# A minibinder against the helical face of a ribbon-helix-helix protein

A binder to this site has to cover exposed aromatic and aliphatic side chains while accommodating the serines and arginines among them, since burying a polar group without a partner is costly. The target was a ribbon-helix-helix protein from Hyphomicrobiales, and the binder was a helical minibinder of 88 residues. All structures and binding outcomes here were computed, not measured.

Target sequence: MTALTDNARPRKHSLNIAGHRTSISLEDAFWTALREIAREEQRPVGDIVAEIDGARGASGLSSAIRVYVLSRYRQKATWQQGQR

Starting binder: MSLEELERRIAEGSRDAIRVMYRIGELLLEARRSGRAEEFRRRMAPLVEAARRSDDPHAKVKAAFIEYMLDMPEEDLEEVLEFLEELQ

Predicted structure:
């Protein structure tokens, strides 16, 4: 079966999270954005993912990561300083 | 907000990304439940493609999020909407 576009498909990524190997599935756009956030904060990606995992345990980790990335871009893209 | 206003905000690259995605998810859920999911996907496709072609990395993330919602099962969509609602 032909997938959508290759760029739109989730890709599997292995991470160490609090001493455990964990696999997440993220589309390239989300993975790239997550790594950029980690680089800007000078934190390992695994630490950021661990915080996300600890804050939301009810649903899939990859789903929570996607929402996190979206919310961080909202904050970065808020040219009018709408968050105070 | 109406679908027309939502389409305009997507095209403009609105800073209210969470609110826009929440509304898209609500409309998608409604479309699925009323048998109009394919029509909704077709209406979204050109907007998503335009955002993917943008030089703006924020637009690319928004496009990826819309595609992600379009492909997920309904119960997963409901969970995503709960997360988005909390962020508003």
């Amino acid at each position: 079966m032909t997938a959508l576009t290759d760029n739109a498909r989730p890709r599997k990524h292995s991470l160490n999270i609090a001493g455990h190997r964990t696999s997440i599935s993220l589309e390239d756009a989300f993975w790239t954005a997550l790594r950029e956030i980690a680089r800007e904060e000078q934190r390992p990606v695994g630490d950021i993912v661990a915080e996300i995992d600890g804050a939301r345990g009810a649903s899939g980790l990859s789903s929570a990561i996607r929402v996190y990335v979206l919310s961080r871009y909202r904050q970065k893209a808020t040219w009018q300083q709408g968050q105070r | 907000m109406s679908l027309e206003e939502l389409e305009r905000r997507i095209a403009e690259g609105s800073r209210d990304a969470i609110r826009v995605m929440y509304r898209i998810g609500e409309l998608l859920l409604e479309a699925r439940r009323s048998g109009r999911a394919e029509e909704f996907r077709r209406r979204m496709a050109p907007l998503v493609e335009a955002a993917r072609r943008s030089d703006d990395p924020h637009a690319k993330v928004k496009a990826a999020f819309i595609e992600y919602m379009l492909d997920m099962p309904e119960e997963d969509l409901e969970e995503v909407l709960e997360f988005l609602e909390e962020l508003q």

In the starting model, the binder's helix 4 laid Val61, Ala64 and Phe65 against target Phe30 and its hydrophobic surroundings, with helices 2 and 5 adding flanking contacts. Each trial mutated the reference, meaning the best design up to that point.

## The face of helices 4 and 5

Trial 1 made V80A in helix 5, where the valine only grazed target Ser63. The predicted association was disfavored relative to the reference. The mutant could not be placed reliably on the target. So light a contact hardly explains this, though the valine may have supported the binder's own packing.

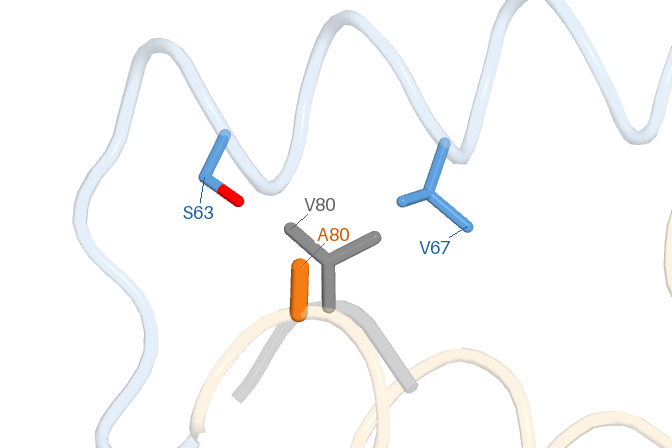
V80A near target Ser63 and Val67, with the old side chain gray, the new one orange and target residues blue. These views use one predicted model apiece and draw its polar contacts as dashes; some don't hold up in repeat predictions, and the text doesn't count them.

Trial 2 made A64V in helix 4, where the alanine rested on target Phe30. The mutation was predicted to reduce affinity sharply. No dependable complex emerged, suggesting too little room for a branched side chain where the helix approached the ring.

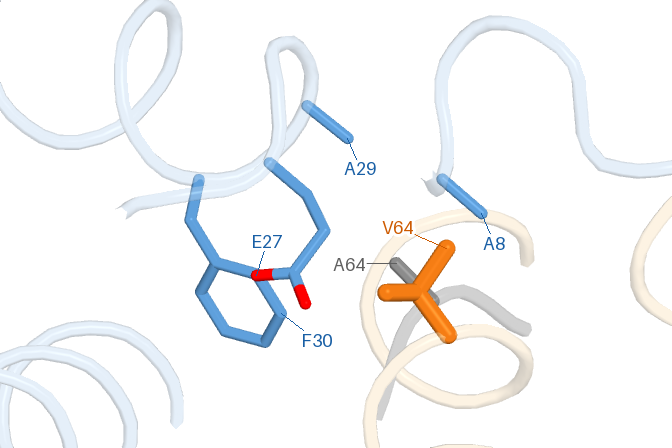
A64V with target Ala8, Glu27, Ala29 and Phe30.

Trial 3 made E67N, also in helix 4, at a glutamate that brushed target Ala8. Predicted binding improved, and this design became the reference. The asparagine touched Ala8 just as lightly, so the contacts did not explain the gain. Removing a negative charge may have helped.

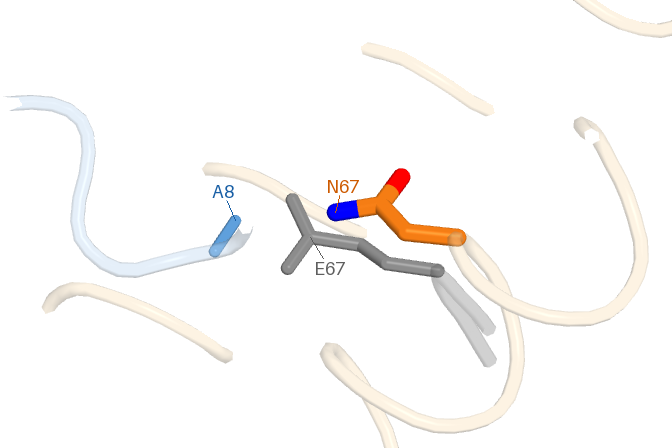
E67N beside target Ala8.

## Along the target helix bearing Val67

Trial 4 made I18V in helix 2, where the isoleucine lay against target Leu70 and Ser71. Modelled binding was preserved, and the reference stayed. Valine kept both contacts and also met target Arg74, so the extra methyl of isoleucine seemed dispensable.

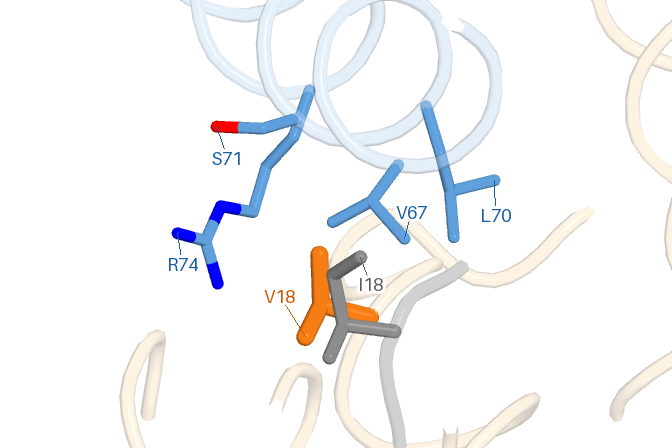
I18V with target Val67, Leu70, Ser71 and Arg74.

Trial 5 combined Y68E and L84F. Binder Tyr68 had hydrogen-bonded to target Ser63 and leaned on Ser63 and Arg66, while binder Leu84 sat against target Val67. The expected effect on affinity was strongly detrimental. The binding mode became uncertain. Losing the tyrosine's ring and hydroxyl or crowding Val67 could each have been responsible.

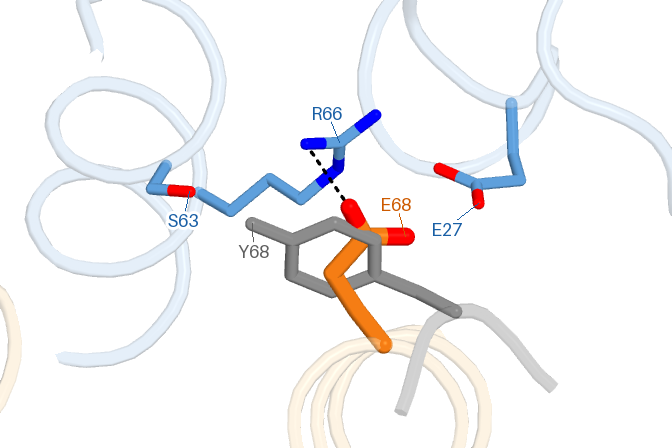
Y68E with target Glu27, Ser63 and Arg66.

Trial 6 made F83I in helix 5, replacing a ring that covered target Ser59, Ala64 and Val67. The computed association was on par with the reference, which was retained. The binder shifted, and isoleucine kept only the Val67 contact. The ring's broader coverage apparently contributed little.

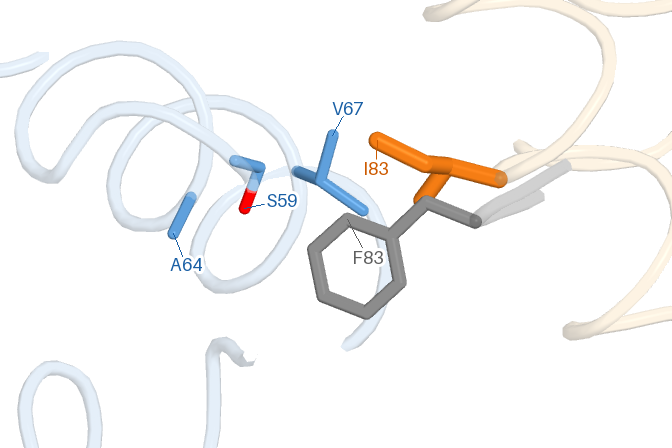
F83I with target Ser59, Ala64 and Val67.

## The Phe30 patch and the interface margins

Trial 7 made A64K, again replacing the binder alanine that lay on target Phe30. The mutation was predicted to be severely affinity-reducing. The model gave no trustworthy placement. Lysine and valine differ in charge and shape but are both larger than alanine, so limited space was the simplest common explanation.

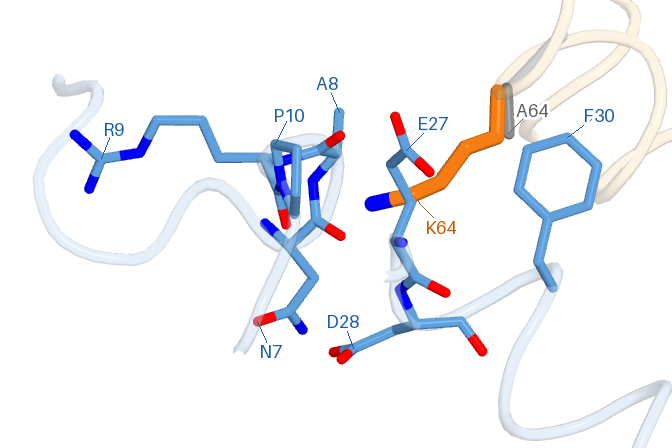
A64K laid onto the earlier design's pose, with target Asn7 through Pro10, Glu27, Asp28 and Phe30.

Trial 8 made I18L at the binder isoleucine facing target Leu70 and Ser71. Predicted binding held, leaving the reference unchanged. Like valine, leucine kept those neighbors and added target Arg74. This position seemed to accept aliphatic side chains regardless of their branching.

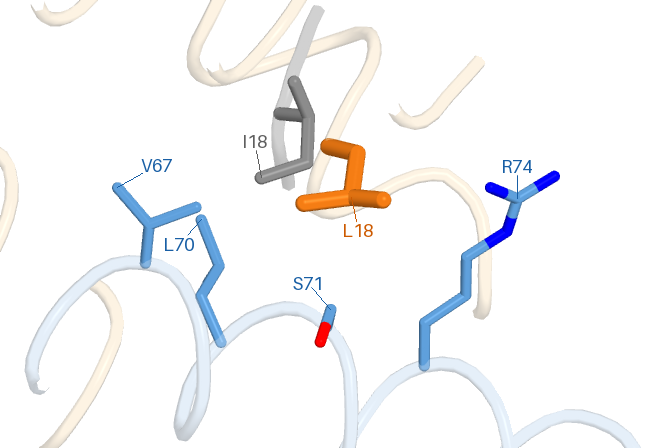
I18L with target Val67, Leu70, Ser71 and Arg74.

Trial 9 paired R15Y with L84Y. Binder Arg15, in a loop, had rested on target Ala77, and binder Leu84 on target Val67. Modelled binding was greatly impaired. No convincing complex was obtained. Both designs with an aromatic residue at binder position 84 had fared badly, hinting at crowding, but each carried a second mutation that could have been the cause.

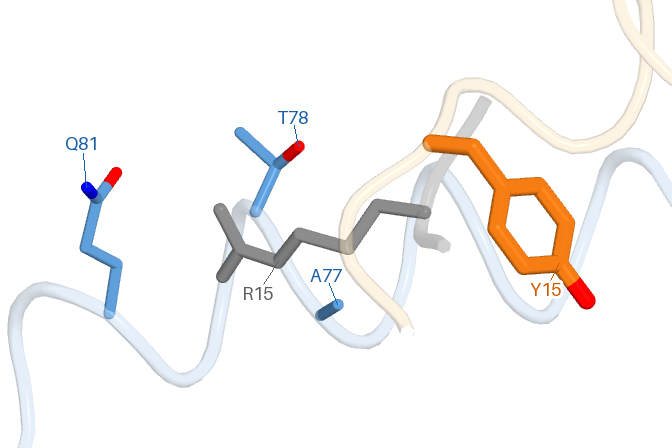
R15Y laid onto the earlier design's pose, with target Ala77, Thr78 and Gln81.

Trial 10 combined V61A and K62M in helix 4. The valine had nestled among target Phe30, Val69, Leu70 and Tyr73, whereas the lysine only skimmed Leu70. The expected effect on affinity was heavily detrimental. The binder's placement was again unresolved. Alanine may have left the hydrophobic pocket underfilled, although the methionine's part could not be separated.

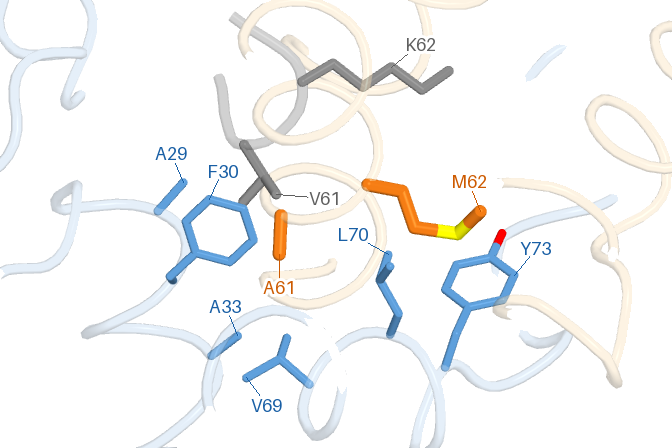
V61A and K62M with target Ala29, Phe30, Ala33, Val69, Leu70 and Tyr73.

## Helix 5 beside target Ser59

Trial 11 combined I10V and F83R. Binder Ile10, in helix 1, had no consistent target contact, while binder Phe83 covered target Ser59, Ala64 and Val67. The predicted association was favored over the reference, and both mutations were carried forward alongside E67N. Val10 likewise found no regular partner, and Arg83 made only glancing contact with target Arg56 and Ser59. These contacts did not account for the gain, and neither mutation could be credited alone.

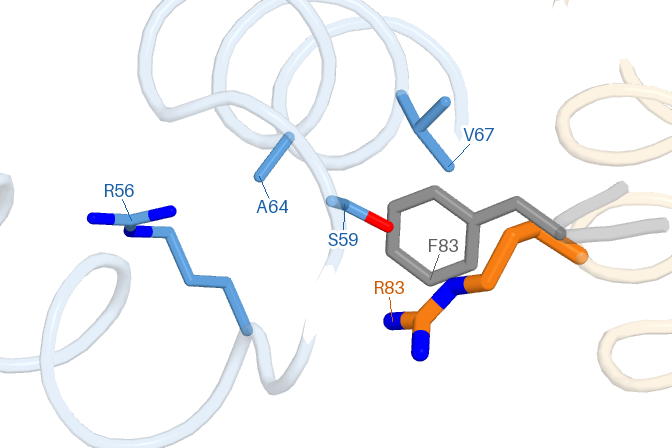
F83R with target Arg56, Ser59, Ala64 and Val67.

Trial 12 made R83P, replacing the arginine that now brushed target Arg56 and Ser59. The mutation was predicted to lower affinity drastically. No reliable arrangement was found. Since this position had accommodated phenylalanine, isoleucine and arginine, the likely trouble lay in the backbone: proline lacks the amide hydrogen that a helix needs and could have distorted helix 5.

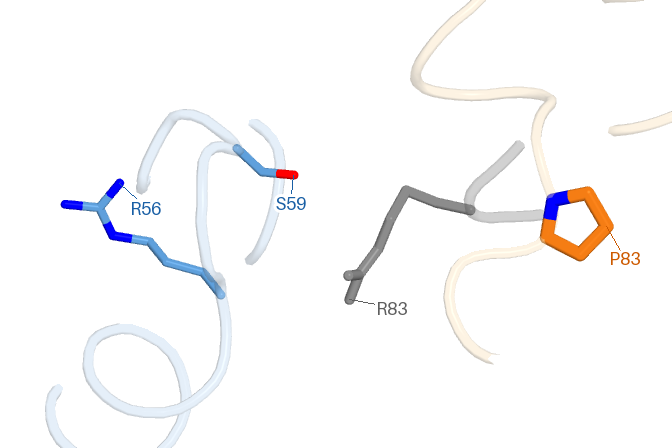
R83P laid onto the earlier design's pose, with target Arg56 and Ser59.

## Helix 4 against target Leu70 and Tyr73

Trial 13 made K62Q at the binder lysine that grazed target Leu70. Computed binding held, and the reference stayed. Glutamine made the same marginal contact, suggesting that the positive charge mattered little.

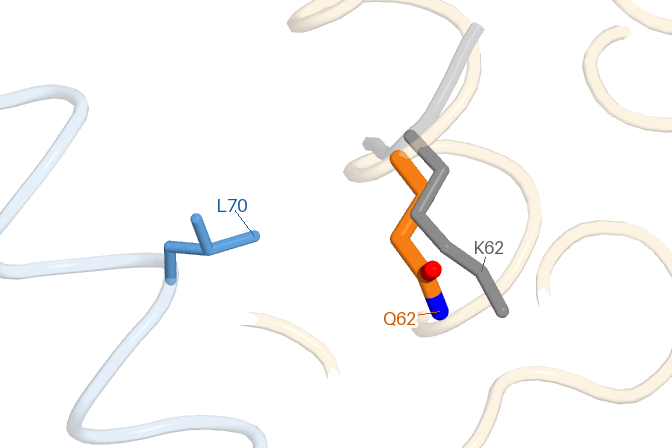
K62Q beside target Leu70.

Trial 14 made K62H, starting from that same lysine at the edge of target Leu70. Predicted binding was greatly improved, and this design became the reference. The histidine hydrogen-bonded to the backbone of target Tyr73, and the binder settled into a different position. Binder Asp16 gained a salt bridge to target Arg74, while binder Ala17 moved from Leu70 onto Arg74. The compact, rigid imidazole probably presented its hydrogen-bonding group in a way that flexible lysine and glutamine did not, and that methionine could not.

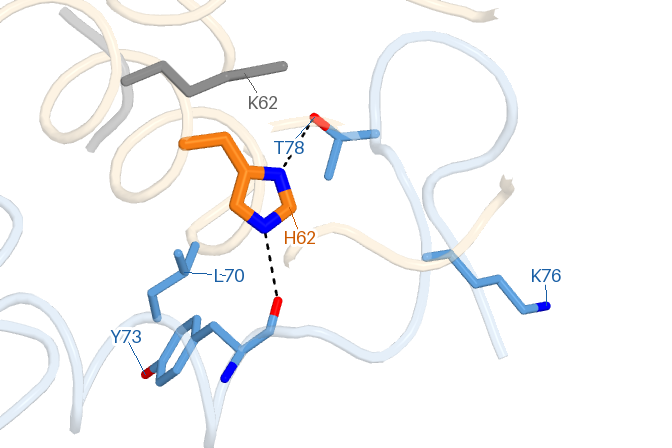
K62H with target Leu70, Tyr73, Lys76 and Thr78.

Trial 15 made V61I, where the binder valine now sat against target Phe30, Val69 and Tyr73. The expected effect on affinity was strongly detrimental. Isoleucine kept those contacts and also reached target Ala29 and Leu70. Elsewhere, binder Arg15 regained target Ala77, but Ala17 slipped back from Arg74 to Leu70 and the Asp16 salt bridge disappeared. The added methyl seemed to push the binder out of its favorable seating, so touching more of the target was no advantage.

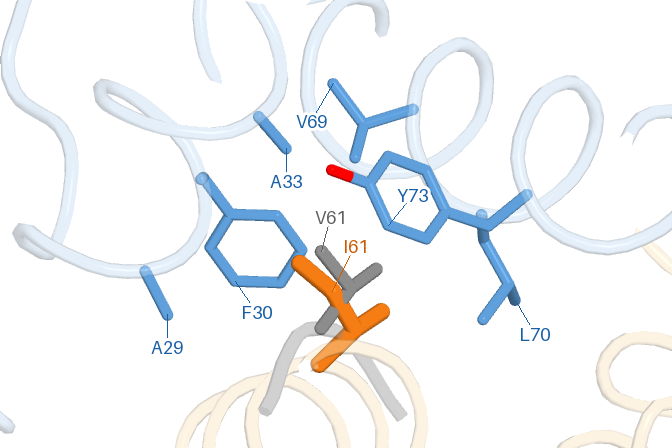
V61I with target Ala29, Phe30, Ala33, Val69, Leu70 and Tyr73.

Trial 16 combined K60F and V61K. Binder Lys60 had lightly touched target Ala29, and Val61 had occupied the pocket formed by target Phe30, Val69 and Tyr73. The predicted association was heavily disfavored relative to the reference. The complex could not be modelled with confidence. Forcing a long, charged side chain into that pocket was a plausible cause, though the phenylalanine may have contributed.

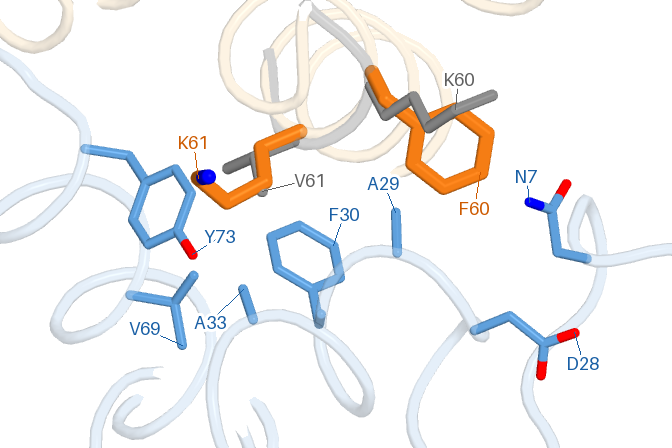
V61K and K60F laid onto the earlier design's pose, with target Asn7, Asp28, Ala29, Phe30, Ala33, Val69 and Tyr73.

## The assembled interface

The best design was that of trial 14, carrying I10V, K62H, E67N and F83R. Its interface was modelled confidently, and it was predicted to bind far better than the starting design.

Final binder: MSLEELERRVAEGSRDAIRVMYRIGELLLEARRSGRAEEFRRRMAPLVEAARRSDDPHAKVHAAFINYMLDMPEEDLEEVLERLEELQ

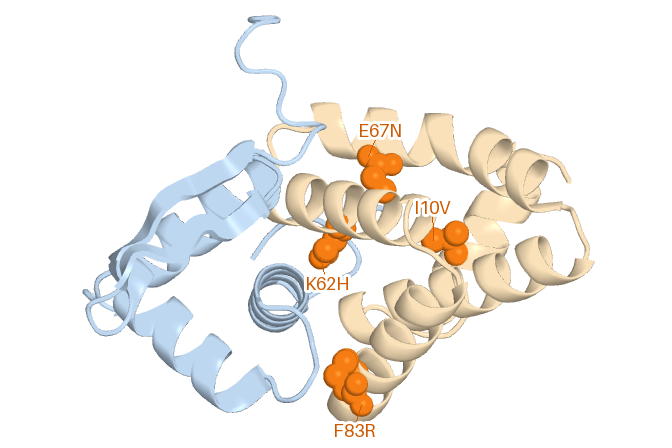
The final complex, with the target pale blue, the binder pale orange and the side chains that differ from the start as orange spheres.

In this model, binder Val10 and Ala51 lay against target Trp79. Binder Arg52 hydrogen-bonded to target Asn7, and Glu79 to target Ser59, while binder Ala17 and Leu87 made backbone hydrogen bonds with target Arg74.

## What the predictions favor

The predictions favor a closely fitted hydrophobic center on the binder's helix 4: alanine at 64 against target Phe30, and valine at 61 among target Phe30, Val69 and Tyr73. Binder Phe65, Met21 and His58 completed this surface but were never varied. Binder Tyr68, paired with target Ser63, and Leu84 were changed only in double mutants, so keeping them is a cautious choice.

Around that center, the models favor polar partners, above all histidine at binder position 62 for the backbone of target Tyr73, together with the salt bridge from binder Asp16 to target Arg74. Asparagine is preferred to glutamate at 67, and Val10 with Arg83 is supported as a pair. Position 18 accepts isoleucine, valine or leucine.

The predictions argue against enlarging binder residues 61 or 64, trimming Val80 to alanine, or placing proline at 83. Less certainly, they also discourage alanine or a charge at 61 and aromatic side chains at 84.